# Mutating a nanobody against GrdX

The target is the GrdX protein from Proteiniborus sp. DW1: MEKVIITNNPLIKEKFASTYEVELYHKDYLGVLETVRDKIHLGHELLSHPLAGSIKPNETPYRTILISKNKKQLDMKSLTIIESAIETTKKFIANRPTPDWKDIALFDFQTVDLSLIENVLSNLI

The starting nanobody, numbered sequentially like the target: EVQLVESGGGLVQPGGSLRLSCAASGRISSVRLMGWFRQAPGQEREFVALIRLRDGSTDYSDSAKGRFTISRDNAKNTVYLQMNSLKPEDTGVYFCAAIYLNWDGDVYWGQGTQVTVSS

Here is the predicted structure of the unmutated complex.
């Protein structure tokens, strides 16, 4: 299955642009989720979960999500999952905004995000 | 479970208008999204419009944008689809959907109401 990587993490573009189609957006975490929701309405399917179980959506500024390249009719399972993820993210951000992290912490979050998507890609054979 | 009853379908000429209603009953407290889908004969259901019950924000298919408006009456647990400038390609059975935001992506459907746009 052809895949597209949707991300706001420049490290993903650097590492994967020669191997995968990577769309890098200059948006916050919530903006990435909303971009993926727009893709789902165009007929793309989620290939990875939009939230990571290991890190809260208000803690990290970075997120990387895999979607199908091919478009079909609206996938209701993908829609339900992305809407749940957006609602959860809004709830966490309203409770505590993402901290103003220093550059070293930002790079650490980028590296964690890279590790998470590498695990997803290794399991999709 | 949620029970959904659609009404308001009918026969209308091109350029006409219809207002569909969907009354929800039962375990409605866990429903987070409601929407409208349609199905032409021999085709799969396609998305038309949805409304988020928490904040009232909406999404529309490209074919519905600018012509259709989804809205909700909070007091009656009823969602409406105002359809203007109807075209023959809008013909189909219109289904109301109630969507729980859970891990399994559960969707509850009504029985549908027929909309026919014909000259």
């Amino acid at each position: 299955m052809e895949k597209v990587i949707i991300t706001n993490n420049p490290l993903i573009k650097e590492k994967f642009a020669s191997t995968y189609e990577v769309e890098l957006y200059h948006k916050d975490y919530l903006g990435v989720l909303e971009t993926v929701r727009d893709k789902i309405h165009l007929g793309h399917e989620l290939l990875s979960h939009p939230l990571a179980g290991s890190i809260k959506p208000n803690e990290t500024p970075y997120r990387t999500i895999l979607i199908s390249k091919n478009k079909k009719q609206l996938d209701m399972k993908s829609l339900t999952i992305i809407e749940s993820a957006i609602e959860t993210t809004k709830k966490f951000i309203a409770n505590r905004p993402t901290p103003d992290w220093k550059d070293i912490a930002l790079f650490d979050f980028q590296t964690v995000d890279l590790s998470l998507i590498e695990n997803v890609l290794s399991n999709l054979i | 479970e949620v029970q959904l009853v659609e009404s308001g379908g009918g026969l209308v000429q091109p350029g006409g208008s219809l207002r569909l209603s969907c009354a929800a009953s039962g375990r409605i407290s866990s429903v987070r999204l409601m929407g409208w889908f349609r199905q032409a004969p021999g085709q799969e259901r396609e998305f038309v419009a949805l409304i988020r019950l928490r904040d009232g924000s909406t999404d529309y298919s490209d074919s519905a944008k600018g012509r259709f408006t989804i809205s909700r009456d909070n007091a009656k647990n009823t969602v409406y689809l105002q359809m203007n400038s109807l075209k023959p390609e809008d013909t189909g059975v219109y289904f109301c959907a109630a969507i729980y935001l859970n891990w399994d992506g559960d969707v509850y459907w009504g029985q549908g109401t027929q909309v026919t746009v014909s000259s």

Every structure and outcome here is a computed prediction, and none is a laboratory measurement.

## W103D

What happens when the binder's W103, a CDR3 residue with no consistent target contact, becomes aspartate? The mutation is predicted to be advantageous, and this variant becomes the parent sequence on which the next is built.

D103 makes no consistent contact either, while the binder's L101 gains target T80 and loses target E87. Removing the bulky ring may let the loop settle differently, but the contacts offer no clear explanation.

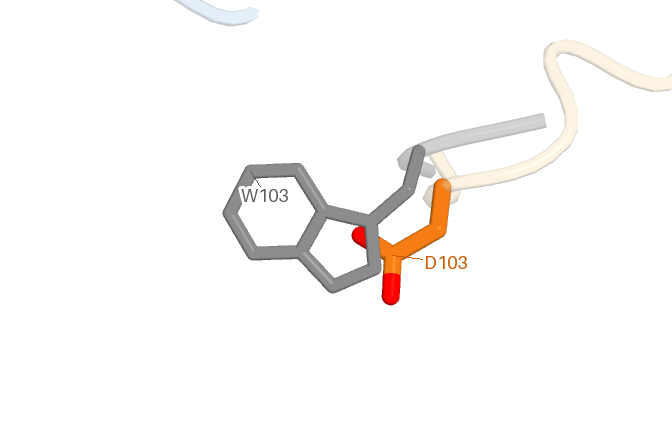
W103D, with the old side chain in gray and the new in orange; target residues, blue in these close-ups, are too distant to appear here. Throughout, dashed lines are the polar contacts of just the one model drawn; the description keeps to bonds found in a majority of the models.

## D55E

In CDR2, D55 only grazes the target's K90. Does a longer acid make a difference? Glutamate is predicted to be advantageous and joins the parent sequence.

E55 forms a salt bridge with K90, and the binder's L101 regains target E87. The extra methylene probably brings the negative charge within easier reach of the lysine.

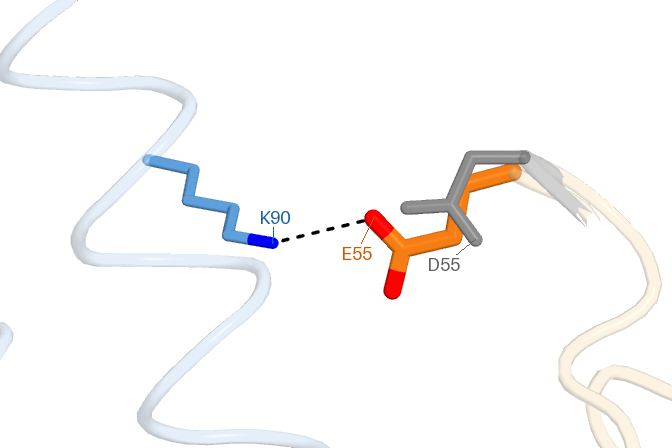
D55E beside the target's K90.

## L50V

CDR2's L50 rests against the target's H41. How does the smaller valine fare? It is predicted to be damaging, so leucine stays.

V50 still touches H41. The binder's R52 gains a hydrogen bond to that histidine, and its D59 is no longer near the like-charged target E83. These shifts do not explain the result, though a shorter side chain may fill the space less snugly.

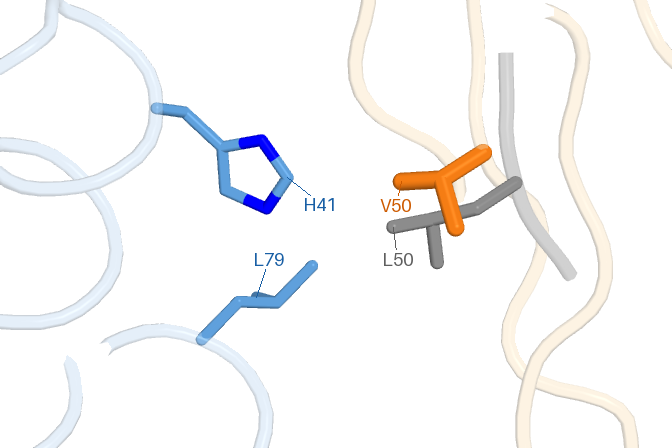
L50V with the target's H41 and L79.

## R52Q

R52 in CDR2 forms a salt bridge with target E83, but also lies against the like-charged target R37. What does neutral glutamine do here? This variant is predicted to be severely damaging and is dropped.

The nanobody can no longer be placed on the target with confidence. The attraction to E83 likely outweighs any repulsion from R37.

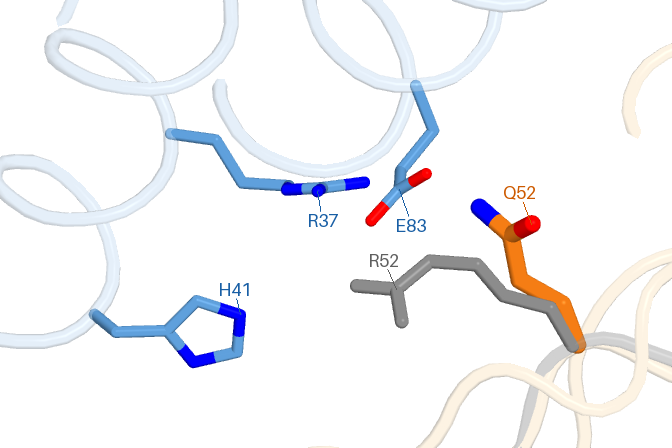
R52Q, overlaid on the parent's pose, with the target's R37, H41 and E83.

## N102G

N102 in CDR3 has no lasting contact with GrdX. What if its side chain is removed? Glycine is predicted to be strongly advantageous and is carried forward.

The backbone of G102 now hydrogen-bonds to target T80, including to its backbone. The binder's D103 gains a hydrogen bond to target H49, while its R52 eases away from target R37. Small, flexible glycine probably lets the loop approach the target helix more closely.

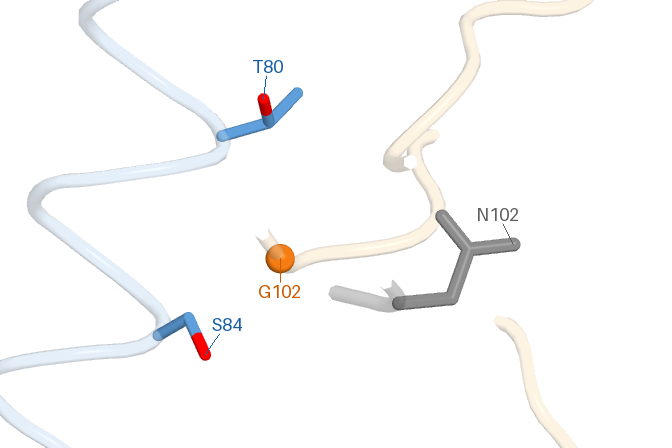
N102G, with the previous binder overlaid on the new pose, near the target's T80 and S84.

## Y100F

CDR3's Y100 just brushes target T80. Does its hydroxyl matter? Phenylalanine is predicted to be tolerated, with essentially no change, and the parent sequence keeps tyrosine.

F100 makes the same glancing contact, which suggests that the hydroxyl adds little.

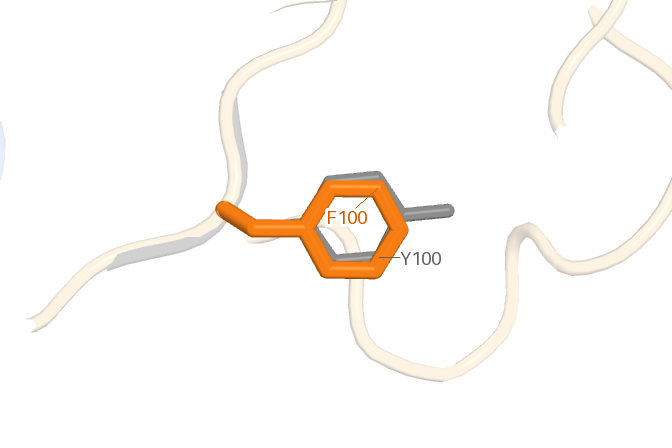
Y100F, with no target residue near enough to draw.

## R32L

R32 in CDR1 makes a salt bridge with target E87. What comes of exchanging its charge for a hydrophobic side chain? The exchange is predicted to be damaging, and arginine remains.

L32 lies against target E83 and E87. The binder's R54 picks up a salt bridge with E87, and its I99 reaches target T80. However, binder L101 loses E83, and binder G102 loses its hydrogen bonds to T80. Leucine is probably a poor partner for this acidic patch, and the cost seems to spread to CDR3.

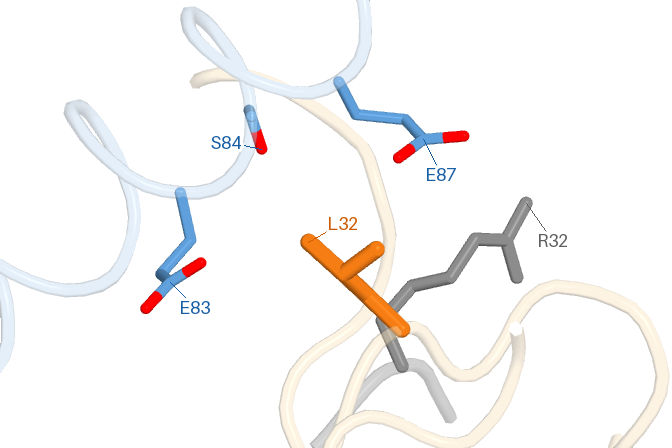
R32L with the target's E83, S84 and E87.

## L101W

CDR3's L101 nestles among T80, E83, S84 and E87 on a target helix. How does a much larger side chain suit this spot? Tryptophan is predicted to be highly damaging and is not kept.

No reliable binding arrangement emerges. The indole ring may be too large to fit while the neighboring backbone stays close to the helix.

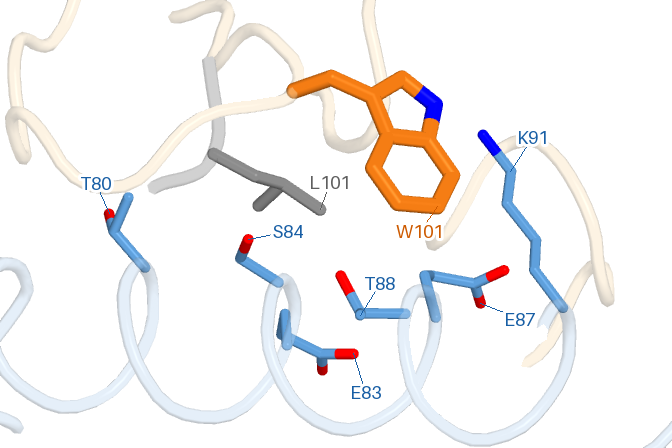
L101W with the target's T80, E83, S84, E87, T88 and K91.

## L101G

What if the binder's L101, seated on that same helix face, becomes glycine? This too is predicted to be highly damaging, leaving the parent sequence unchanged.

Again the binder's placement is uncertain. Glycine removes the nonpolar bulk that covered the helix and may also loosen the loop, so the site seems to need a medium-sized side chain.

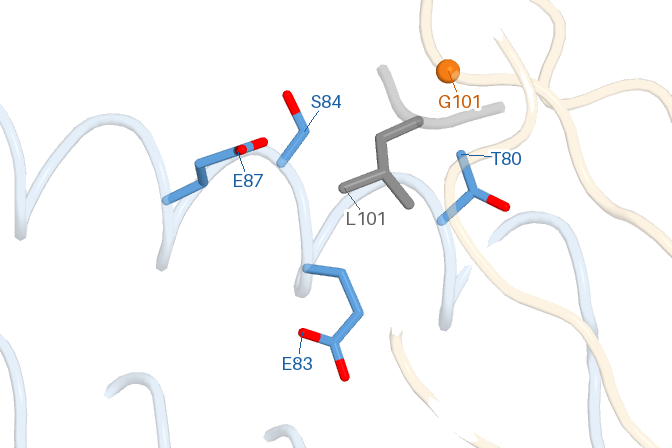
L101G with the target's T80, E83, S84 and E87.

## V107R

V107 in CDR3 touches target M76, as do the binder's F37 and I99. What does arginine bring to this cluster? The mutation is predicted to be very damaging, so valine is retained.

The variant yields no trustworthy model of the complex. A long, charged side chain likely disrupts the hydrophobic packing around the methionine, and the nearby target K77 could repel it.

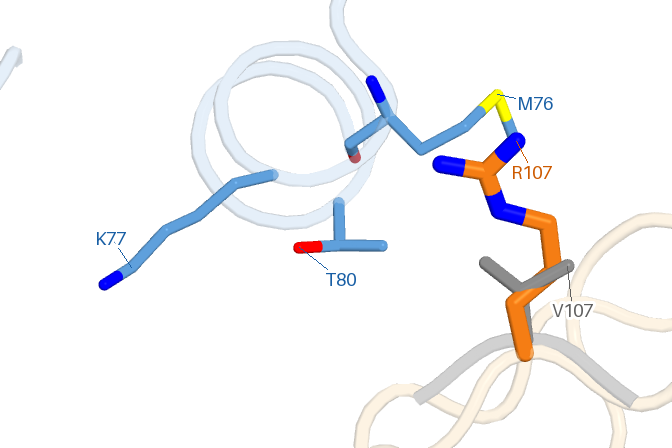
V107R, overlaid on the parent's pose, with the target's M76, K77 and T80.

## L101I

The binder's L101 contacts target T80, E83, S84 and E87. Does changing its shape at the same size matter? Isoleucine is predicted to be advantageous and enters the parent sequence.

I101 touches the same residues, and the binder's R52 settles back against target R37. With so little changed in the contacts, the reason is unclear. Branching nearer the backbone may steady the loop or fit the helix better.

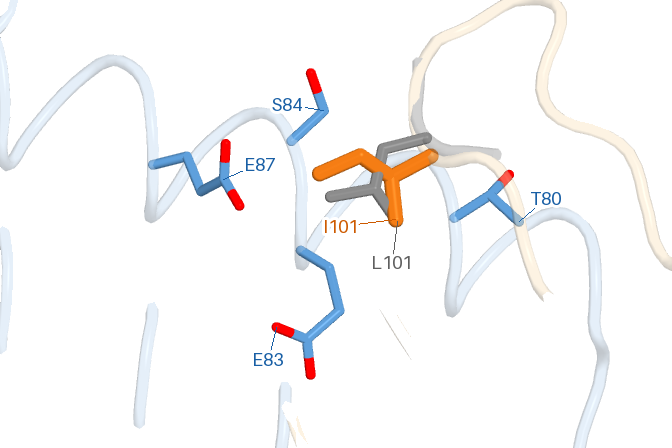
L101I with the target's T80, E83, S84 and E87.

## R52L

The binder's R52 leans on target R37 and pairs its charge with target E83. How does a nonpolar replacement compare? Leucine is predicted to be severely damaging and is discarded.

As with glutamine, no dependable pose is found. Polar and nonpolar substitutes both fall short, which points to arginine's charge, and perhaps its reach, as what matters.

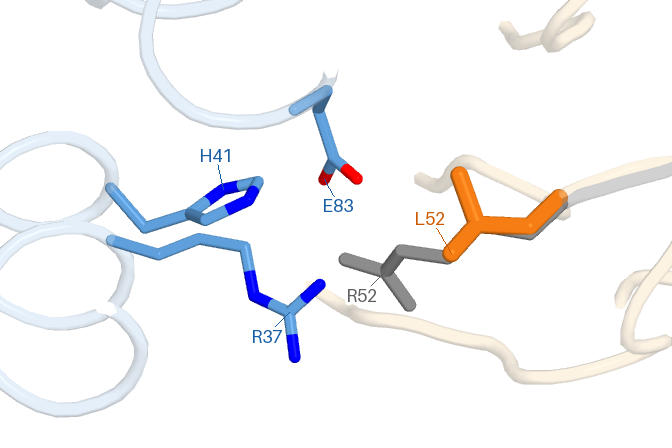
R52L, overlaid on the parent's pose, with the target's R37, H41 and E83.

## G102K

The binder's G102 hydrogen-bonds to target T80 through its backbone. What follows when it becomes lysine? The variant is predicted to be strongly damaging, so glycine stays.

K102 has no stable target contact. Binder I101 also loses T80, binder L33 loses target L79, and binder D59 moves away from target E83. Since asparagine also lacked the hydrogen bonds, the close approach probably depends on glycine's size or backbone freedom.

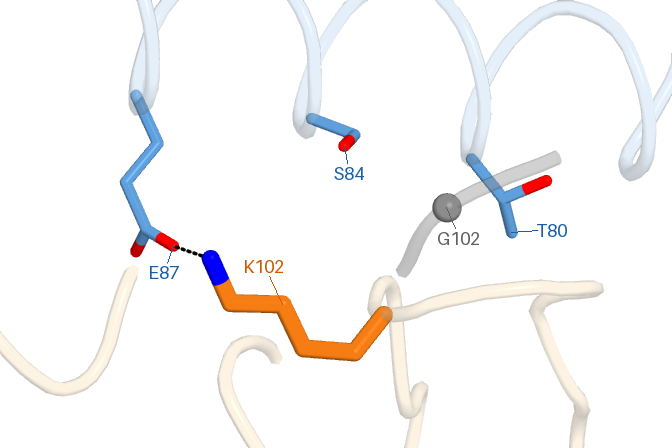
G102K with the target's T80, S84 and E87.

## Y100E

What if the binder's Y100, in marginal contact with target T80, trades its ring for an acid? Glutamate is predicted to be tolerated, leaving the design about level, and is not adopted.

E100 still only skims T80, though binder R52 loses its packing against target R37. Together with the phenylalanine variant, this suggests a peripheral position.

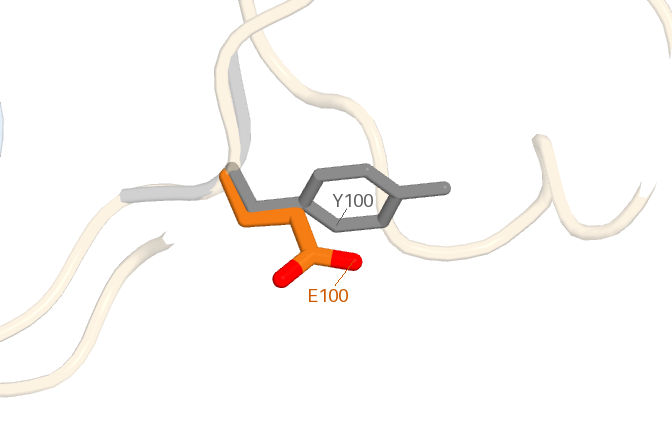
Y100E, with no target residue close enough to show.

## D103S

The binder's D103 hydrogen-bonds to H49 in a target loop. How does the shorter, uncharged serine do? It is predicted to be damaging, and the parent sequence keeps aspartate.

S103 makes only faint contact with target H49 and I81, and binder L33 loses target L79. Serine probably lacks the reach or charge to hold the histidine.

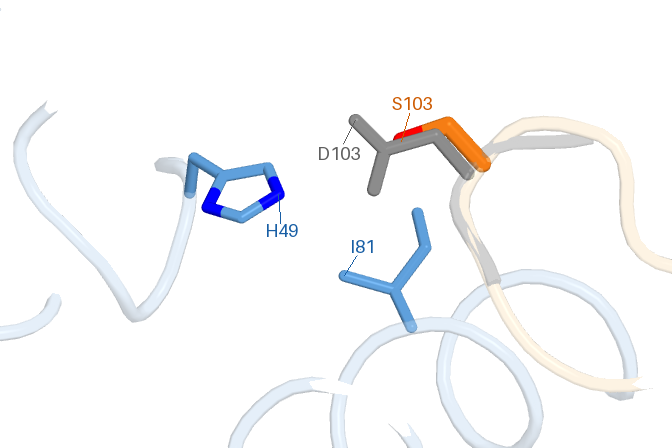
D103S with the target's H49 and I81.

## D55E/L101I/N102G/W103D

The best design carries these four mutations, a combination predicted to be strongly advantageous over the start, with a confidently modelled interface.

Its sequence is: EVQLVESGGGLVQPGGSLRLSCAASGRISSVRLMGWFRQAPGQEREFVALIRLREGSTDYSDSAKGRFTISRDNAKNTVYLQMNSLKPEDTGVYFCAAIYIGDDGDVYWGQGTQVTVSS

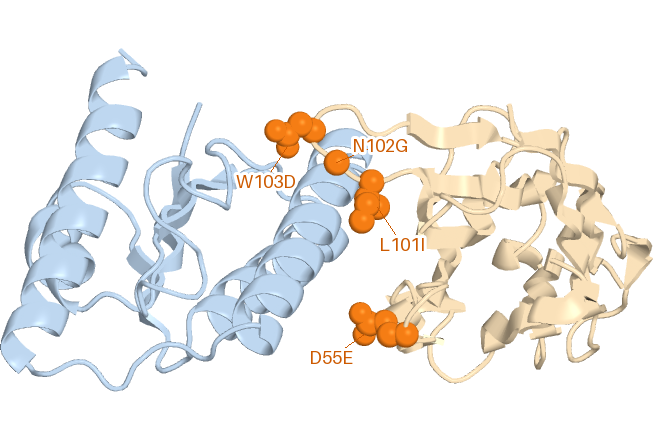
The final complex, with GrdX in pale blue, the nanobody in pale orange and the side chains that differ from the start as orange spheres.

## What GrdX wants from a binder

The predictions favor a CDR3 that lies close to the target helix from T80 to E87. In the binder, that means a medium-sized hydrophobic residue at 101 (isoleucine is the best tried), glycine at 102 for backbone hydrogen bonds to target T80, and aspartate at 103 to reach target H49.

They also favor complementary charges with enough reach. Binder R52 pairs with target E83, binder R32 and R54 with target E87, and binder E55 with target K90.

Nonpolar side chains complete the modelled interface. The binder's F37, I99 and V107 gather around target M76, and its F47 and L50 meet target H41, though only 50 and 107 are tested by mutation. Binder position 100 appears permissive.

The predictions argue against neutral replacements for the binder's R52, leucine at 32, valine at 50, serine at 103, a very large or absent side chain at 101, giving up glycine at 102, and arginine at 107.